Engineer: The target is 3-oxoacyl-ACP synthase from the Bacillus cereus group.

Target sequence: MLEDQNKVNRPILTDDTKERIQRSLQQSLEYNEEVFLSYYRKGYLHHQYITVTSIDPGNKLIHCLDAFNTHTQLKFDELIDIK

Starting minibinder: NLFNFLQYLKKQLEVRIFRPLFRIYVLREDRALRGGEDEEEAEEEAEEEERLEALAEAAIREYNAVQAMIRALQ

Here is the predicted structure of the unmutated complex.
Amino acid sequence: MLEDQNKVNRPILTDDTKERIQRSLQQSLEYNEEVFLSYYRKGYLHHQYITVTSIDPGNKLIHCLDAFNTHTQLKFDELIDIK
Amino acid sequence: NLFNFLQYLKKQLEVRIFRPLFRIYVLREDRALRGGEDEEEAEEEAEEEERLEALAEAAIREYNAVQAMIRALQ
Repeated sequence: MLEDQNKVNRPILTDDTKERIQRSLQQSLEYNEEVFLSYYRKGYLHHQYITVTSIDPGNKLIHCLDAFNTHTQLKFDELIDIK
Repeated sequence: NLFNFLQYLKKQLEVRIFRPLFRIYVLREDRALRGGEDEEEAEEEAEEEERLEALAEAAIREYNAVQAMIRALQ
């Protein structure tokens, strides 16, 4: 109940955002460049600098490293933006 | 060398698989938000999903082949 008071709806992605996600992910994967990731998880928006290390297409997962070189995973349906 | 080329190709294929799969996901989300009751629009979207699925399947087959080659070199 109280937790739900601060939750937001999943943002609707614009066509520009969808294209930016695809382009930025490719650039991060190909050049090992850090990118600014926004993702939606359990009612909250999160923001983090990450570097994309691989894509697991079978599981629809993106493997990343954060600023501390800790591995993190994102599902395709969690992606909101990559800049 | 061959190993480095295959690793480069693997990354290109990962992107080639991601693009159509992400477009399918977005298409389905957009349809759910609109309701998707128009028969003509639904048929056009089904055809687009079919094309995207075919692109992903072709890229996945190439990806699996590249993965097998990398494993054989290791």

Analyst: Every structure and outcome here is a computed prediction, not a measurement.

Engineer: The first round is Phe22Tyr, in the binder's first helix, where Phe22 rests against the target's Lys18, Ile21 and Leu79. Does it do anything to binding at all?

Analyst: Yes, it strengthens predicted binding, and the variant becomes the parent sequence. Tyr22 lies against target Ile21, Gln22 and Phe76. Binder Val15 gains contact with target Leu29 and Glu30, though binder Glu14 and Arg19 lose hydrogen bonds. A ring with a polar tip may suit this partly polar surface.

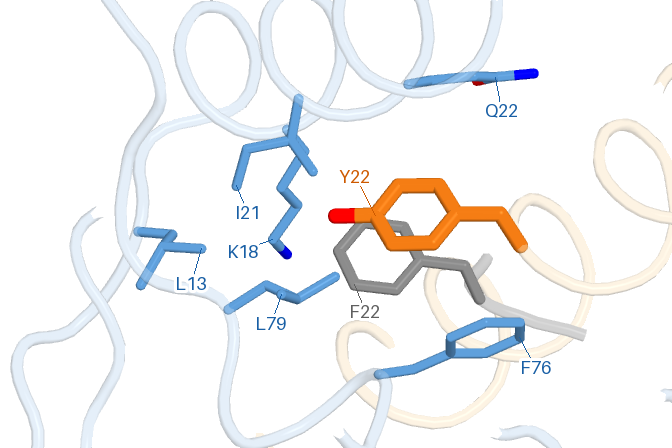
Phe22Tyr, with the old side chain gray, the new one orange, and target residues including Ile21, Gln22 and Phe76 blue. Dashes in these pictures mark polar contacts in a single prediction; a bond that most other predictions lack is treated as absent in the text.

Engineer: Binder Ile17 touches target Pro57, while binder Tyr25 hydrogen-bonds to target Arg10 and leans on Phe76 and Asp77. What happens with Ile17Lys+Tyr25Met?

Analyst: Predicted binding gets much weaker, so the parent sequence stays. The binder can't be placed reliably. Losing a hydrophobic contact and an aromatic ring together may be too costly, but neither swap can be singled out.

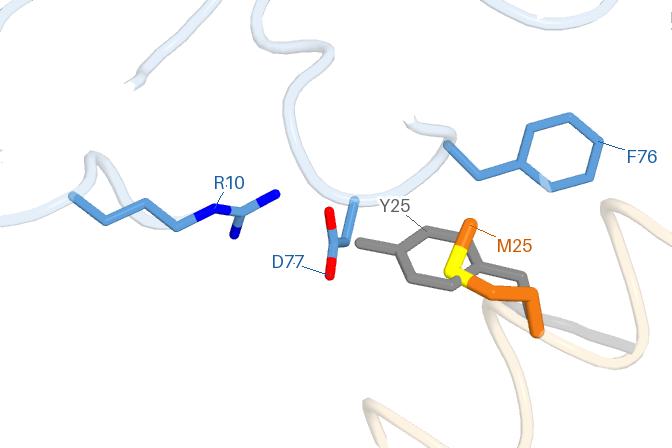
Tyr25Met, shown with target Arg10, Phe76 and Asp77.

Engineer: Binder Arg16 has no stable contact with the target. Does Arg16Glu strengthen binding?

Analyst: No, modelled binding gets weaker, and Arg16 stays. Glu16 makes no lasting contact either, and binder Arg19 comes away from target Gln26. The contacts don't clearly explain the loss.

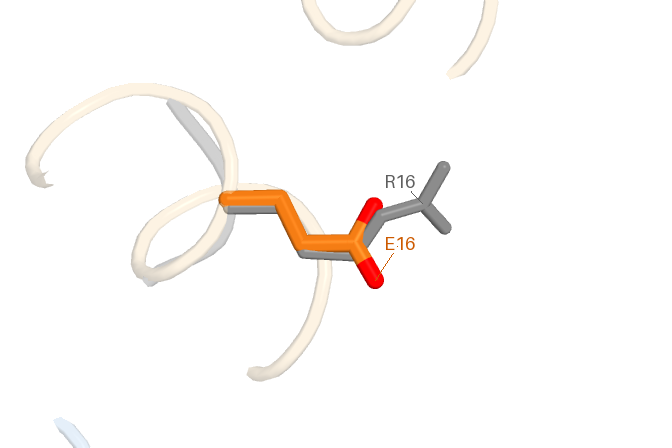
Arg16Glu, with no target residue near enough to draw.

Engineer: Binder Arg19 lies against target Gln26 and hydrogen-bonds to it. Arg19Leu would impair recognition of the target. True?

Analyst: True, predicted recognition is badly impaired, so the swap is dropped. Leu19 touches target Gln22 instead. Binder Phe18 loses target Gln22 and Gln26, and binder Val15 loses target Glu30, although binder Glu14 regains a hydrogen bond to the backbone of target Ile55. These glutamines probably prefer a long, polar partner.

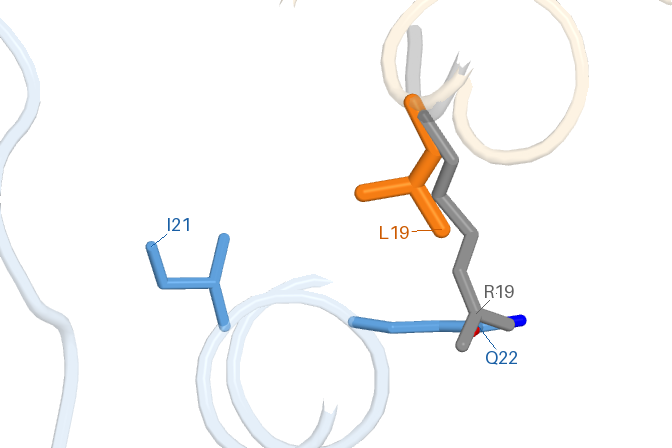
Arg19Leu near target Ile21 and Gln22, with the old binder laid onto the new pose.

Engineer: Binder Phe18 sits among target Gln22, Leu25, Gln26, Ile55 and Phe76, and binder Arg28 is near the like charge of target Lys60. Does Phe18Asp+Arg28Gln affect binding at all?

Analyst: Yes, it greatly weakens computed binding, and neither swap is kept. No dependable bound arrangement emerges. Putting a small charged group into a largely hydrophobic site is the likelier cause, though the pair doesn't isolate it.

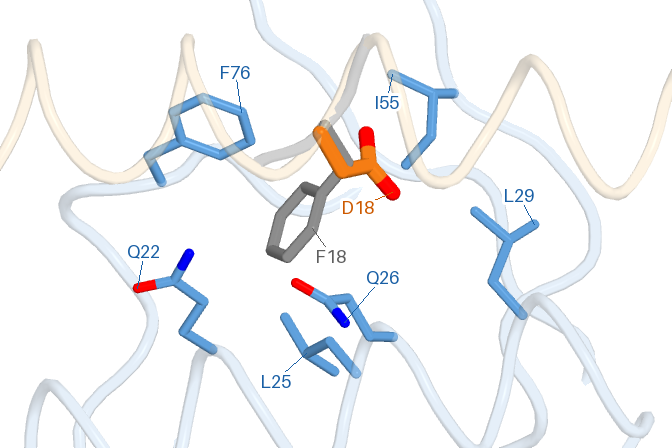
Phe18Asp laid onto the earlier design's pose, among target residues including Leu25, Ile55 and Phe76.

Engineer: Binder Glu29 forms salt bridges with target Arg10 and Lys18, while binder Leu33 has no consistent partner. What happens if we go with Glu29Asp+Leu33Gln?

Analyst: Predicted binding improves, and both swaps enter the parent sequence. Asp29 keeps only the bridge to target Lys18, and Gln33 grazes target Ile12. The shorter acid may fit better, or glutamine may suit an exposed position, but the contacts offer no clear explanation.

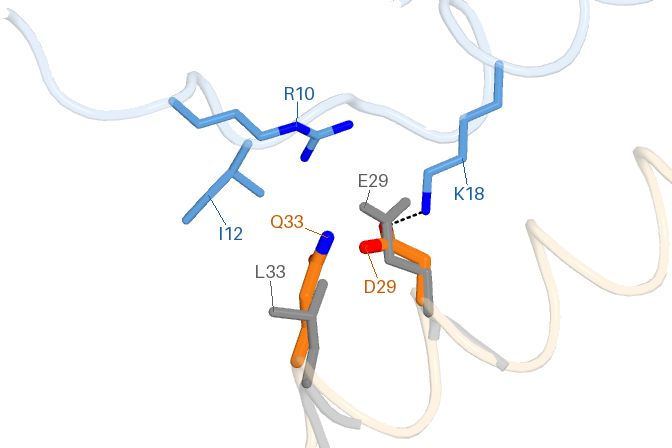
Glu29Asp+Leu33Gln, with target Arg10, Ile12 and Lys18.

Engineer: Binder Tyr25 still hydrogen-bonds to target Arg10 and touches Phe76 and Asp77, and binder Asp29 pairs with target Lys18. Does Tyr25Phe+Asp29Phe strengthen binding?

Analyst: No, binding is expected to be far weaker, so the parent sequence stands. Phe25 keeps target Phe76 and Asp77 without the hydrogen bond, and Phe29 rests on target Arg10 with no salt bridge. Binder Lys11 also lets go of target Leu29 and Glu30. Replacing an acid with a bulky ring beside positive residues plausibly hurts, though either swap could contribute.

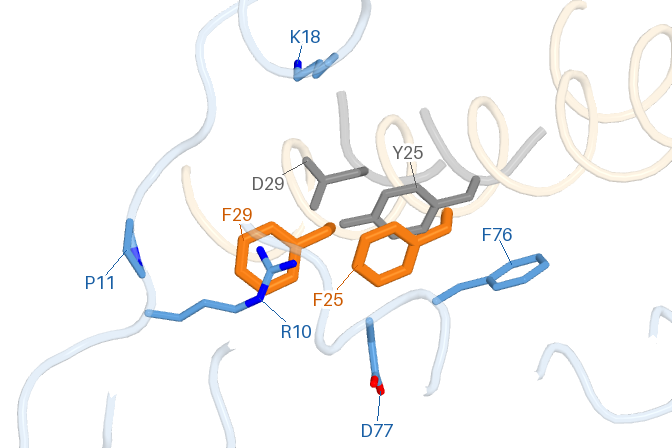
Tyr25Phe+Asp29Phe, with target residues including Arg10, Lys18, Phe76 and Asp77.

Engineer: This round changes only binder Tyr25, with those same contacts to target Arg10, Phe76 and Asp77. Tyr25Trp would impair recognition. True?

Analyst: Not true; predicted recognition improves, and Trp25 is carried forward. It keeps target Phe76 and Asp77 and also reaches Lys18. The hydrogen bond to target Arg10 goes, so it appears dispensable when a larger ring supplies more packing surface.

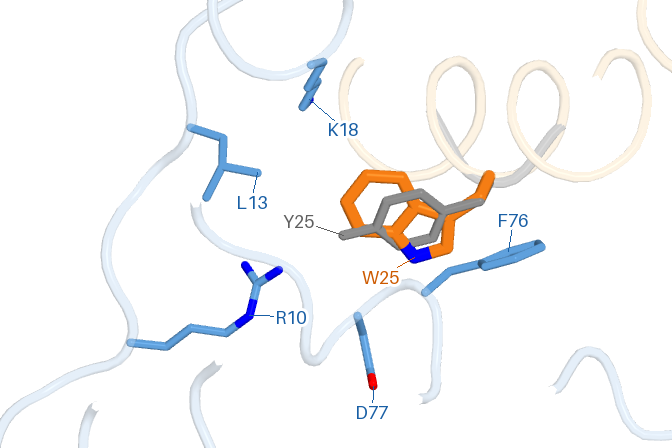
Tyr25Trp, with target residues including Arg10, Lys18, Phe76 and Asp77.

Engineer: Binder Pro20 makes no lasting target contact. Binder Asp30 forms a salt bridge with target Lys18 but sits near the negative target Asp15. Does Pro20Leu+Asp30Asn do anything to binding?

Analyst: Yes, it strengthens modelled binding, and both swaps join the parent sequence. Leu20 has no regular partner either, while Asn30 hydrogen-bonds to target Lys18 without the repulsion. Binder Phe18 gains target Ile62, and binder Tyr63 gains target Pro57. Removing proline may steady the first helix, but this round alone can't separate that from the charge change.

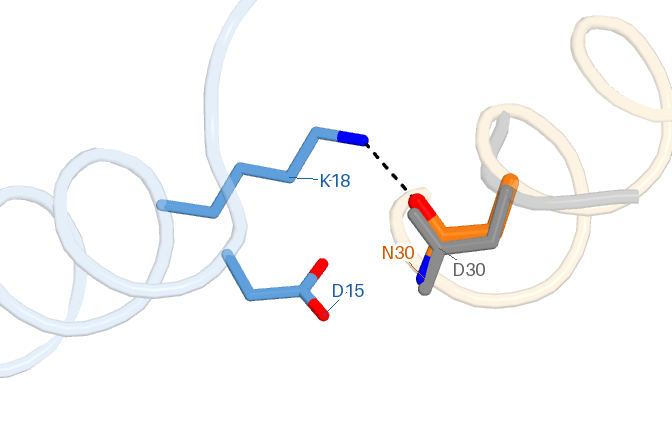
Asp30Asn, with target Asp15 and Lys18.

Engineer: Binder Val15 touches target Gln26, Leu29 and Glu30, and Ile60, in the binder's second helix, touches target Pro57. What happens with Val15Lys+Ile60Phe?

Analyst: Computed binding gets weaker, and both are set aside. Lys15 keeps target Leu29 and Glu30, adding a salt bridge to Glu30 and a backbone hydrogen bond with Gln26. Phe60 covers target Pro57 and Gly58. Among other shifts, binder Leu21 loses target Pro57 and binder Arg19 loses target Gln26. The larger side chains may gain contacts at their neighbours' expense.

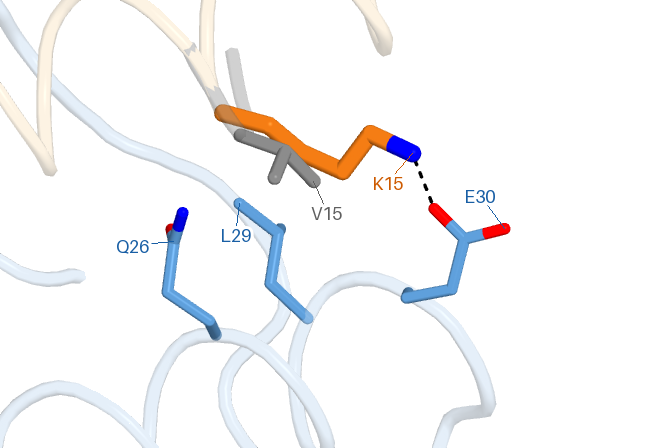
Val15Lys, with target Gln26, Leu29 and Glu30.

Engineer: Binder Leu21 nestles against target Pro57 and Phe76. Does Leu21Tyr strengthen binding?

Analyst: No, predicted binding gets much weaker, so Leu21 stays. Tyr21 touches the same residues, but binder Glu14 loses target Ser54 and binder Tyr63 loses target Pro57. The ring may be too bulky here, nudging other parts of the binder away.

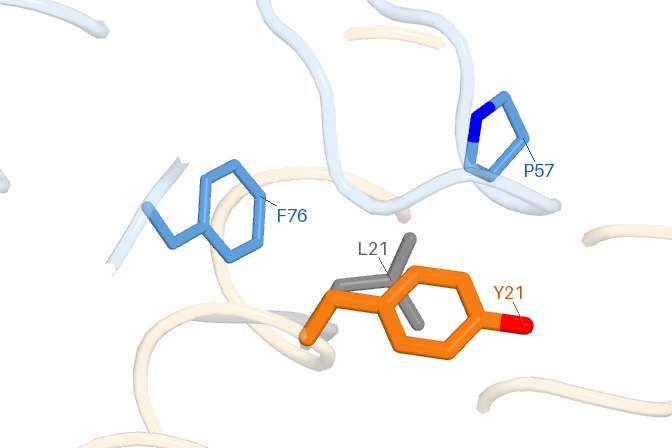
Leu21Tyr, with target Pro57 and Phe76.

Engineer: Binder Gln33 only brushes target Ile12 and Lys18. Gln33Ile would impair recognition. True?

Analyst: Not true; modelled recognition stays about steady, and the parent sequence keeps Gln33. Ile33 skims the same residues, while binder Asp29 gains packing against target Lys18 and binder Arg19 loses target Gln26. This position seems too peripheral to matter much.

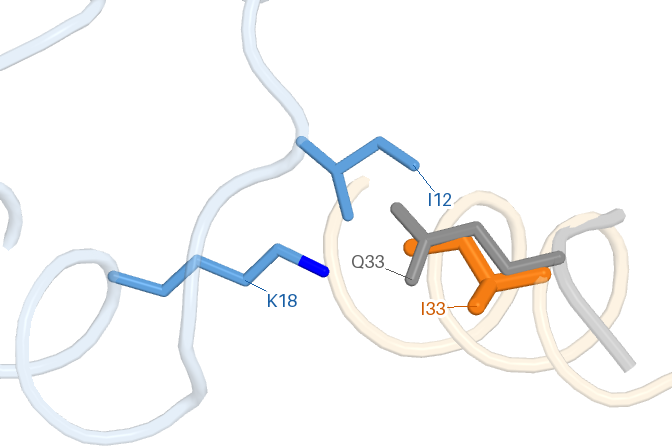
Gln33Ile, with target Ile12 and Lys18.

Engineer: Binder Asn30 hydrogen-bonds to target Lys18. Does going back with Asn30Asp do anything at all?

Analyst: Not really, it's predicted to be roughly neutral, and Asn30 stays. Asp30 restores both the salt bridge to target Lys18 and the repulsion from target Asp15, which may cancel out. Binder Phe18 loses target Ile62. Since this reversal changes binding so little in the predictions, Pro20Leu probably supplies most of that pair's gain.

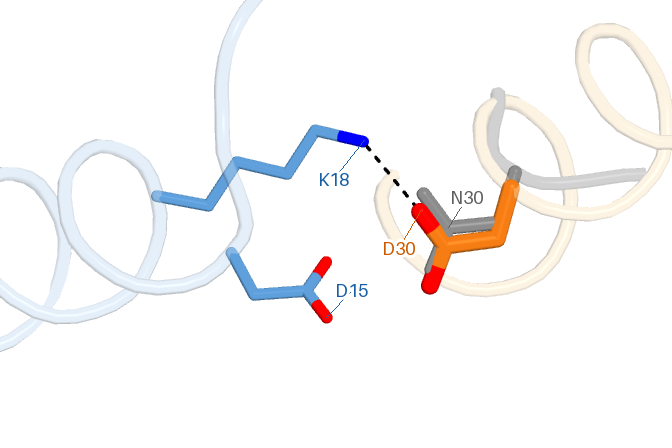
Asn30Asp, with target Asp15 and Lys18.

Engineer: Binder Gln12 makes only glancing contact with target Glu30. What happens if we go with Gln12Arg?

Analyst: Nothing really; expected binding is roughly unchanged, and the swap isn't kept. Arg12 finds no stable partner, although binder Arg19 gains a hydrogen bond to target Gln26. An opposite charge nearby apparently isn't enough to secure a salt bridge.

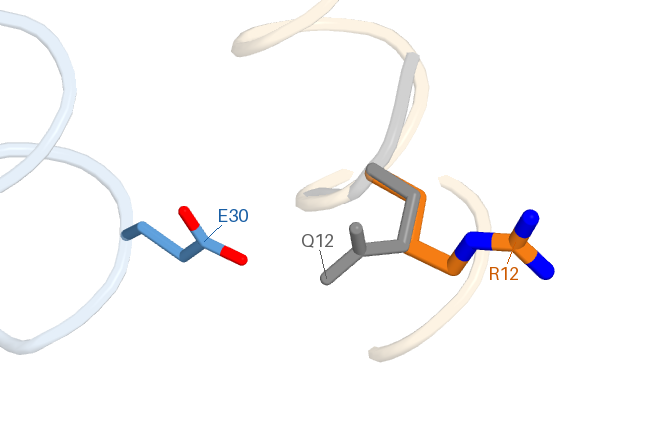
Gln12Arg, with target Glu30.

Engineer: Binder Tyr22 lies on target Ile21, Gln22 and Phe76, and binder Trp25 on target Lys18, Phe76 and Asp77. Does Tyr22Lys+Trp25Gln strengthen binding?

Analyst: No, predicted binding gets far weaker, and the parent sequence stays. The binder has no trustworthy placement. Flexible polar side chains probably can't replace the rings around target Phe76, though each swap's share is unknown.

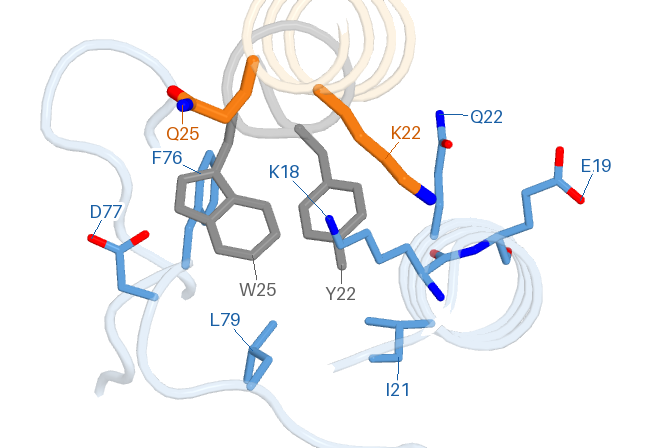
Tyr22Lys+Trp25Gln, with target residues including Lys18, Ile21, Gln22, Phe76 and Asp77.

Engineer: Binder Asp29 bridges to target Lys18, and binder Ile60 touches target Pro57. Asp29Phe+Ile60Arg would impair recognition. True?

Analyst: True, computed recognition is severely impaired, and neither swap is kept. The modelled complex is too uncertain to read contacts from. Both rounds containing Asp29Phe fare badly, which suggests the acid matters, but each includes another swap.

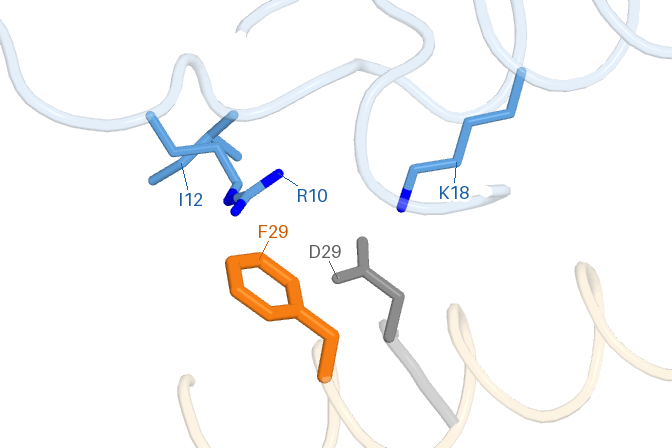
Asp29Phe, with target Arg10, Ile12 and Lys18.

Engineer: Which design comes out best overall?

Analyst: The one carrying Pro20Leu+Phe22Tyr+Tyr25Trp+Glu29Asp+Asp30Asn+Leu33Gln. It is predicted to bind far better than the start, with a confidently modelled interface.

Final sequence: NLFNFLQYLKKQLEVRIFRLLYRIWVLRDNRAQRGGEDEEEAEEEAEEEERLEALAEAAIREYNAVQAMIRALQ

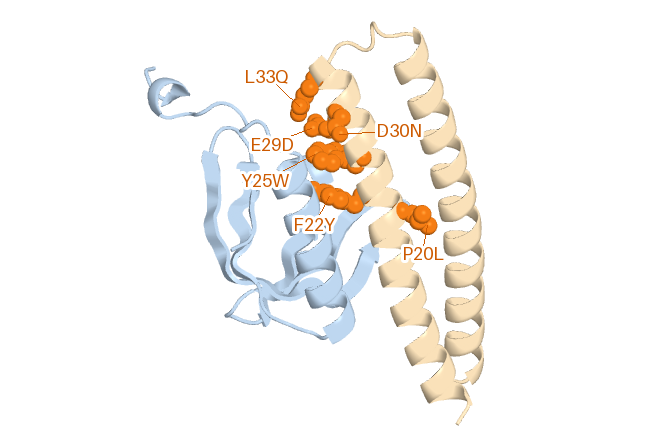
The whole final complex, with the target pale blue, the binder pale orange, and side chains that differ from the start as orange spheres.

Engineer: So what does this target want from a binder?

Analyst: The predictions favor a helix presenting aromatic rings around target Phe76. Binder Phe18 also reaches target Leu25, Ile55 and Ile62, binder Tyr22 covers target Ile21 and Gln22, and binder Trp25 extends to target Lys18 and Asp77. Single swaps support tyrosine over phenylalanine at 22 and tryptophan over tyrosine at 25. Beside them, they favor moderate aliphatic side chains, most clearly binder Leu21 against target Pro57 and Phe76. The case for binder Val15, Ile17 and Ile60 rests only on paired swaps.

At the polar edges, they favor binder Arg19 against target Gln22 and Gln26, and probably an acid at binder position 29 for target Lys18. Away from direct contact, they prefer arginine to glutamate at binder position 16 and, by inference, leucine to proline at 20. Binder positions 12, 30 and 33 tolerate the alternatives tried singly.

They argue against leucine at binder position 19 and tyrosine at 21 and, on paired evidence, against phenylalanine at 29 or trading the central rings for charged or flexible side chains.